Interviewer: An arginine juts from a beta strand of our target, a DUF1876 domain-containing protein from Microbispora, and the starting nanobody gathers around it.

The target is: MESKRWTVEIFVNEDDKDDVTTATAVLYTPSGRRHESVGRARRNPADRPVPEIGDELAAGRALADLGSKLIGDGAEDVAQLAGPAYESY

The starting nanobody is: EVKLVESGGGLVQPGGSLRLSCAASGSFSSIITMGWYRQTPGKQRDLVADISGLGNTFYGDSVKGRFTISRDNTKNTVYLQMNSLKPEDTAVYYCYGLDLKANKYWGQGTQVTVSS

Predicted complex (target, then binder):
Amino acid sequence: MESKRWTVEIFVNEDDKDDVTTATAVLYTPSGRRHESVGRARRNPADRPVPEIGDELAAGRALADLGSKLIGDGAEDVAQLAGPAYESY
Amino acid sequence: EVKLVESGGGLVQPGGSLRLSCAASGSFSSIITMGWYRQTPGKQRDLVADISGLGNTFYGDSVKGRFTISRDNTKNTVYLQMNSLKPEDTAVYYCYGLDLKANKYWGQGTQVTVSS
């Protein structure tokens, strides 16, 4: 059995000037690839100022974008395996 | 705006060591990750090492155990200690940074050559 650990760090920045929260997710894979994704959330002026809501929305959007990139990469890799033999060294 | 300046590259024999430095100017406290990529002619840039503001580190498989990345927040500087150098490590090494607004920054690059 082989198990691997993947790490995602999420950095959340709340910009007081424009009420935008930016979340940046950085993923490191065991193969040495580094992926990053960004999610943003802007507070509606009519909403109550609850910072945790913006943080969760921004982080959730960053993670969703990261997931989409990983799925897209996986589909591309499978297509390469189905084609001609792929041998680099 | 952040500017990244690399130093410490050069010519070294196999088995030797070099220490690369990357000094950041501007709003260094806004940088969430810093690291090093390397590139040989005709190839894409490969991740060598990365360090976050929280101190978490990552290394590419080909350098794990030989290279060490560290960060000195008081000097706005990231270091790459490169030990047991091999000819395969010959490349242009680029400092890289990512800030809190998801902007990416690249240094000009410094040549490392490992040859007898």
């Amino acid at each position: 059995m082989e198990s691997k650990r993947w790490t995602v760090e999420i950095f959340v920045n709340e910009d007081d000037k424009d009420d935008v929260t930016t979340a940046t997710a950085v993923l490191y894979t065991p193969s040495g690839r580094r992926h990053e994704s960004v999610g943003r959330a802007r507070r509606n002026p009519a909403d109550r100022p609850v910072p945790e809501i913006g943080d969760e929305l921004a982080a959730g959007r960053a993670l969703a974008d990261l997931g989409s990139k990983l799925i897209g990469d996986g589909a591309e890799d499978v297509a390469q395996l189905a084609g001609p033999a792929y041998e680099s060294y | 705006e952040v500017k990244l300046v690399e130093s410490g590259g050069g010519l070294v024999q196999p088995g030797g060591s070099l220490r690369l430095s990357c000094a950041a100017s501007g709003s260094f406290s806004s940088i969430i990750t810093m690291g090093w990529y390397r590139q040989t002619p005709g190839k894409q840039r490969d991740l060598v090492a990365d360090i976050s503001g929280l101190g978490n580190t990552f290394y590419g498989d080909s350098v794990k155990g030989r290279f060490t990345i560290s960060r000195d927040n008081t000097k706005n500087t990231v270091y790459l200690q490169m030990n047991s150098l091999k000819p395969e490590d010959t490349a242009v090494y680029y400092c890289y940074g990512l800030d809190l607004k998801a902007n990416k920054y690249w240094g000009q690059g410094t040549q490392v050559t490992v040859s007898s």

How do they meet?

Designer: That arginine is target R34, on a sheet that also presents aromatic F11 and Y28 and acidic E9 and E36. All three CDR loops reach this face. Every structure and binding outcome here is computed rather than measured. Numbering runs sequentially along each chain, without an antibody scheme.

Interviewer: The first candidate changes L to P at position 100, in CDR3, where leucine rests against target N13. What happens?

Designer: Predicted affinity is about the same, so the baseline, our best design so far, stays. Proline still meets N13, which suggests that contact doesn't require leucine.

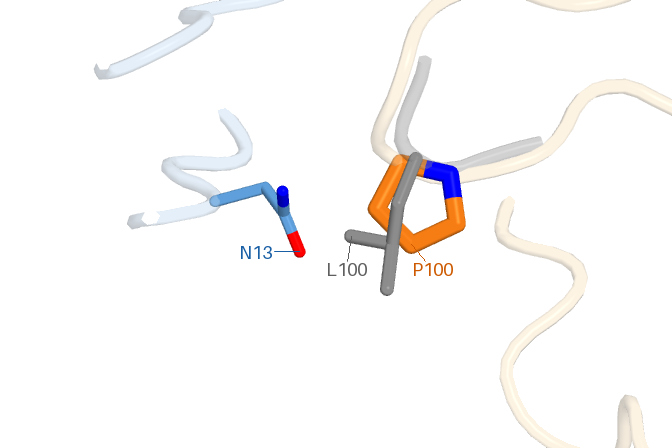
L to P at position 100 beside target N13, with the old side chain gray, the new one orange and target residues blue. Only one of the repeated predictions is pictured each time, with dashes for its possible hydrogen bonds; only those that persist from model to model count as bonds in the text.

Interviewer: And L to I at position 98? That CDR3 leucine only grazes target T24, V26, R34 and E36.

Designer: It is a poorer predicted binder, with no reliable placement on the target. Branching nearer the backbone may disturb the loop, but such faint contacts don't explain the loss.

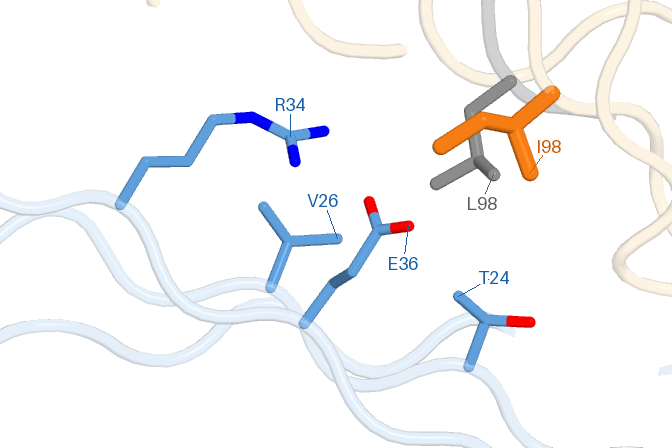
L to I at position 98, near target T24, V26, R34 and E36.

Interviewer: In CDR2, F58 lies against target Y28 and G32. What about F to D at position 58?

Designer: The edit is predicted to diminish binding, and the pose becomes uncertain. A carboxylate is probably costly to bury where a nonpolar ring sits.

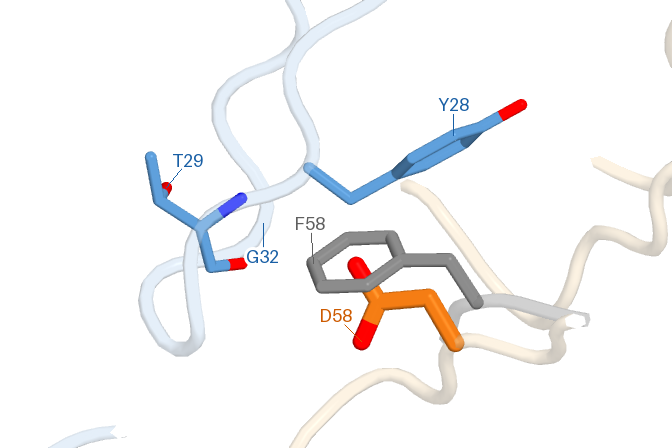
F to D at position 58, near target Y28, T29 and G32.

Interviewer: What of I to F at position 51, a CDR2 residue with no consistent target contact?

Designer: The modelled interface improves, and this becomes the baseline. Phenylalanine makes no steady contact either, but binder D50, L54 and L98 gain packing against target R34, E9 and T24 respectively, while binder I32 loses T24. The benefit seems indirect, perhaps through loop positioning.

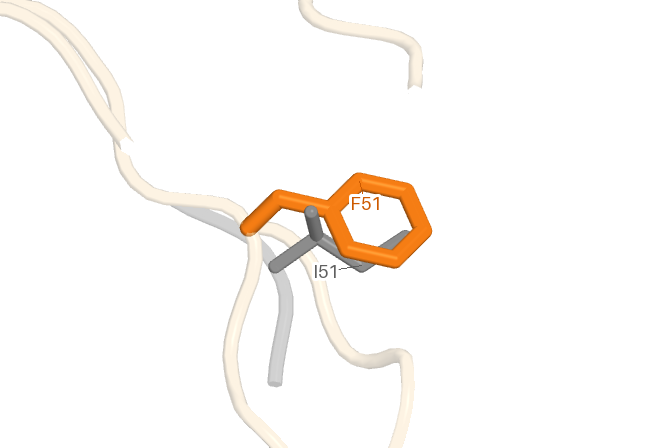
I to F at position 51, with no target residue close enough to draw.

Interviewer: Its neighbor S52 hydrogen-bonds to target E9. How does S to R at position 52 fare?

Designer: Predicted affinity is far lower, and no convincing complex emerges. Arginine could pair with glutamate in principle, but it probably lacks room here.

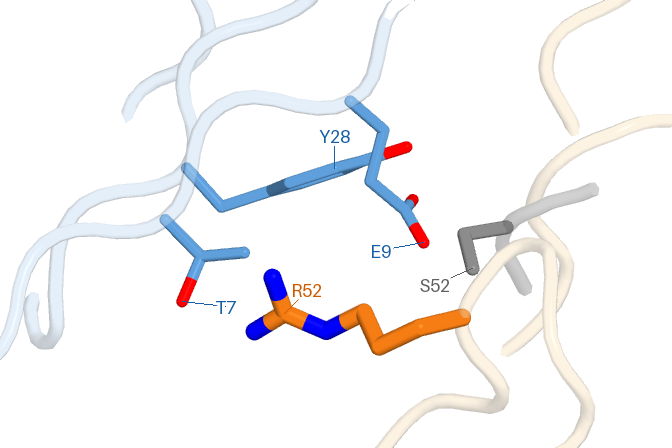
S to R at position 52, near target T7, E9 and Y28.

Interviewer: Next come L to F at position 54 and Y to I at position 96. In CDR2, L54 touches target E9 and F11; in CDR3, Y96 leans on target R34 and hydrogen-bonds to it and E36.

Designer: Together they are predicted to be harmless, and neither is kept. F54 adds target I10 to its contacts, while I96 loses the hydrogen bonds and only brushes R34. A gain may offset a loss.

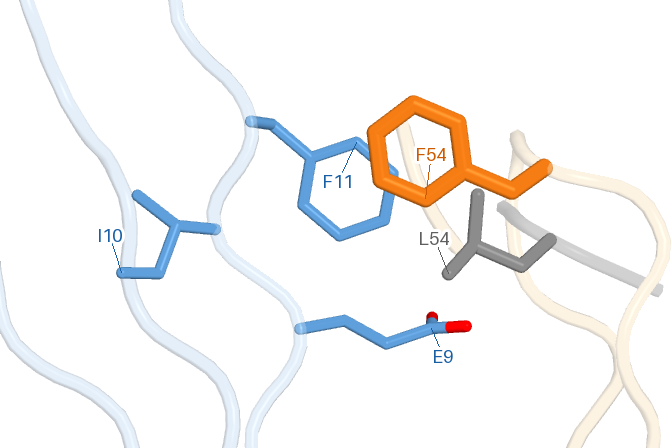
L to F at position 54, near target E9, I10 and F11.

Interviewer: What about G to N at position 53 with F to N at position 58? The CDR2 glycine skims target E9 and F11, and F58 now rests on target T7 and Y28.

Designer: This is a much poorer predicted binder, without a trustworthy pose. Polar amides may suit these aromatic surroundings badly, though I can't separate the edits.

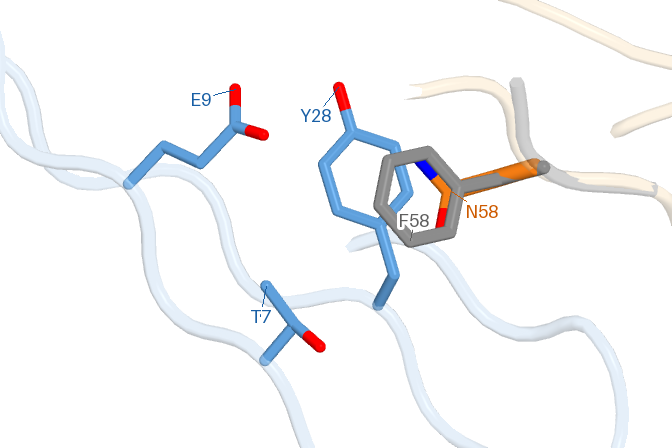
F to N at position 58, overlaid on the earlier design's pose, near target T7, E9 and Y28.

Interviewer: And D to N at position 50? This CDR2 aspartate contacts target Y28 and R34, with a hydrogen bond to the first and a salt bridge to the second.

Designer: It is predicted to be very harmful, leaving the binding mode unresolved. Asparagine is nearly the same size but neutral, so the charge facing R34 is probably what matters.

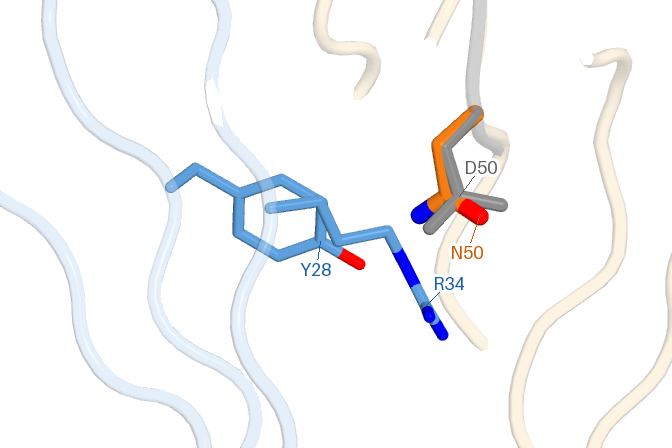
D to N at position 50, overlaid on the earlier design's pose, near target Y28 and R34.

Interviewer: How about S to T at position 52, the serine bonded to target E9?

Designer: Predicted affinity is lower, and the new contacts are uncertain. Threonine keeps a hydroxyl but adds a methyl group. Taken with arginine, that suggests a tight space.

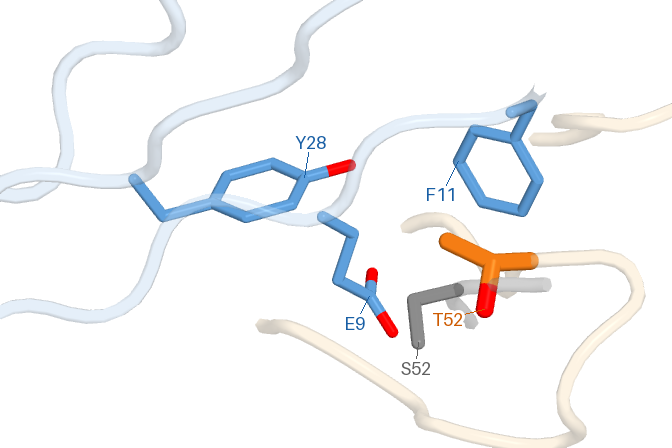
S to T at position 52, near target E9, F11 and Y28.

Interviewer: Take G to L at position 53 with F to V at position 58. The glycine brushes target E9 and F11, and the ring meets target T7 and Y28.

Designer: The pair is predicted to diminish binding, with no dependable pose. Leucine may crowd the sheet, or valine may cover too little of it; either edit could be responsible.

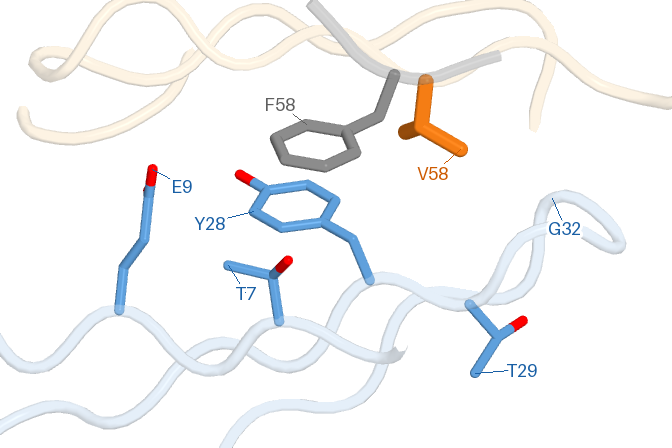
F to V at position 58, near target T7, E9, Y28, T29 and G32.

Interviewer: What does F to H at position 58 do alone, against those same target residues, T7 and Y28?

Designer: The modelled interface deteriorates. Histidine keeps Y28 but loses T7, and binder D50 no longer packs against target R34. A more polar ring seems less suited to this patch.

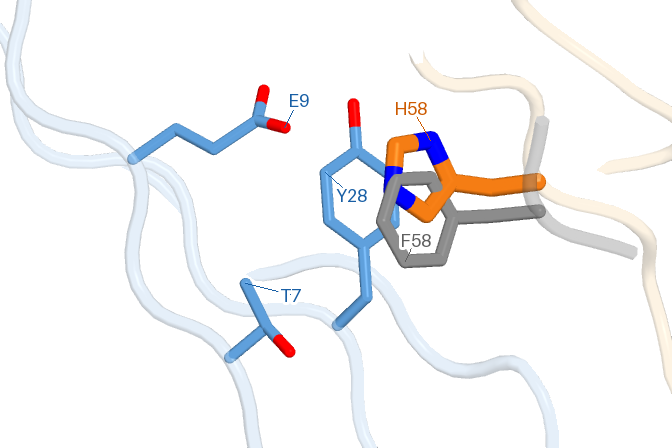
F to H at position 58, near target T7, E9 and Y28.

Interviewer: Now Y to R at position 96 with L to G at position 100. The tyrosine bonds to target R34 and E36, and the leucine touches target N13.

Designer: This candidate is a better predicted binder, and both edits join F51 in the baseline. R96 forms a salt bridge with E36, though it sits near the like charge of R34. G100 only grazes target N13 and T22. The bridge may outweigh the repulsion, or glycine may relax the loop; neither edit is isolated.

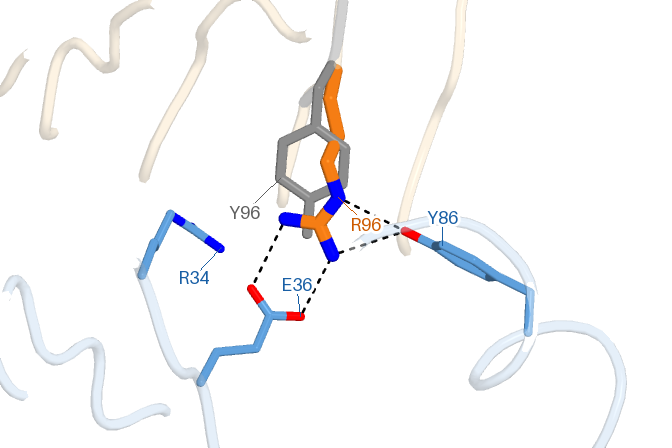
Y to R at position 96, with the old binder overlaid on the new pose, near target R34, E36 and Y86.

Interviewer: What about I to G at position 32 with R to Y at position 96? In CDR1, I32 lies against target F11 and T24, while R96 pairs with target E36.

Designer: Predicted affinity is much lower, and no clear pose remains. Earlier baselines accommodate tyrosine at 96, so I suspect the lost isoleucine packing, although the lost bridge may contribute.

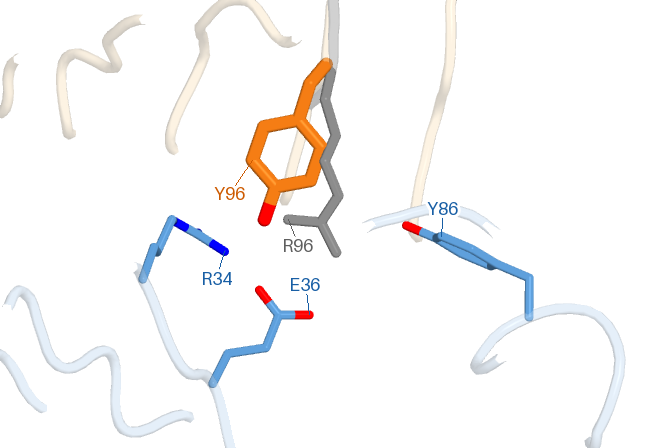
R to Y at position 96, overlaid on the earlier design's pose, near target R34, E36 and Y86.

Interviewer: And G to V at position 53 with F to V at position 58? Here glycine just brushes target F11, and phenylalanine rests on target T7 and Y28.

Designer: The pair is predicted to boost binding and enters the baseline. V53 settles against F11, and V58 against target Y28 and G32. Binder F51 and S52 gain backbone hydrogen bonds to Y28, and binder T33 reaches target V26. Valine may fit position 53 where leucine is too long, but that earlier candidate also lacks R96 and G100, so the comparison is imperfect.

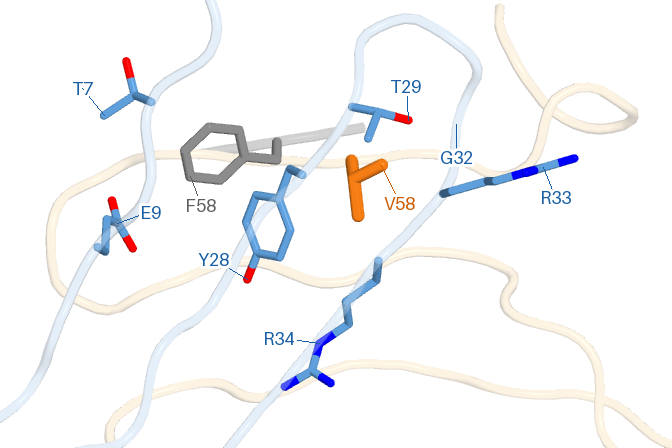
F to V at position 58, near target residues including T7, Y28, G32 and R34.

Interviewer: In CDR1, T33 now touches target V26 and hydrogen-bonds to target R34. What follows from T to S at position 33?

Designer: The edit is predicted to be harmful. Serine keeps the hydrogen bond but loses V26, and binder F51 loses its backbone bond to target Y28. Threonine's methyl group probably helps seat this region.

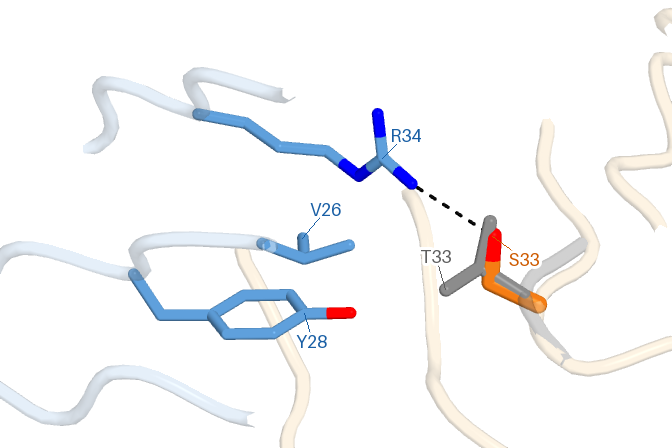
T to S at position 33, near target V26, Y28 and R34.

Interviewer: How about K to Y at position 101? This CDR3 lysine forms a salt bridge with target D15 and a backbone hydrogen bond to target R40.

Designer: Predicted affinity is essentially unchanged, so the baseline holds. Tyrosine keeps the backbone bond and trades the bridge for packing on target N13, which binder G100 now hydrogen-bonds through its backbone. The exchange appears roughly even.

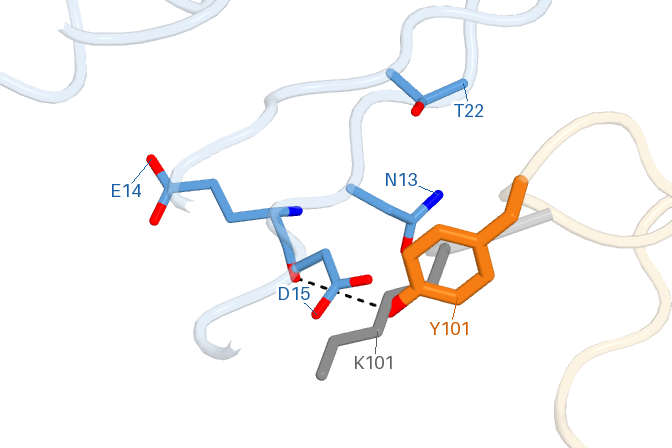
K to Y at position 101, near target N13, E14, D15 and T22.

Interviewer: Suppose K to Y at position 101 comes with L to M at position 54. The lysine meets target D15 and R40, the leucine target E9 and F11.

Designer: It is neither a better nor a poorer predicted binder, and neither edit is kept. Methionine retains leucine's partners, and tyrosine again meets target N13 and R40. Position 54 seems tolerant of different nonpolar shapes.

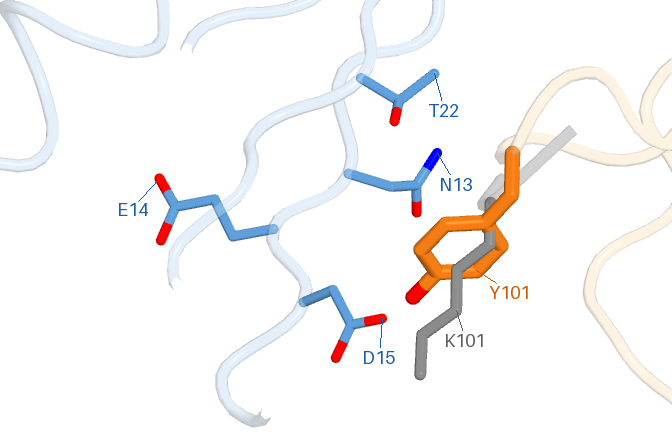
K to Y at position 101 in the paired candidate, near target N13, E14, D15 and T22.

Interviewer: Which design comes out best overall?

Designer: The one carrying F51, V53, V58, R96 and G100. It is a far better predicted binder than the start, though confidence in its modelled interface is only moderate.

Its sequence is: EVKLVESGGGLVQPGGSLRLSCAASGSFSSIITMGWYRQTPGKQRDLVADFSVLGNTVYGDSVKGRFTISRDNTKNTVYLQMNSLKPEDTAVYYCRGLDGKANKYWGQGTQVTVSS

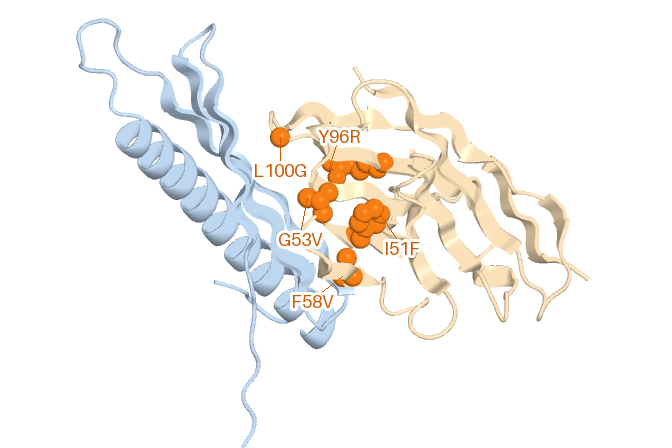
The whole final complex, with the target pale blue, the binder pale orange and side chains that differ from the start as orange spheres.

Interviewer: So what does this target want from a binder?

Designer: At the center, the predictions favor a negative charge at binder position 50, facing target R34 and Y28, a small serine at 52 for target E9, and threonine at 33 to serve both target R34 and V26.

Around that, they favor nonpolar side chains: binder I32, V53 and L54 over target F11, and V58 against target Y28, with the valines supported only as a pair. Phenylalanine at 51 appears to help indirectly. In CDR3, they favor arginine at 96, facing target E36, together with glycine at 100, while 101 accepts lysine or tyrosine.

They argue against neutralizing 50, enlarging 52, trimming 33, putting isoleucine at 98, placing charged or polar side chains at 58 and, probably, removing the side chain at 32.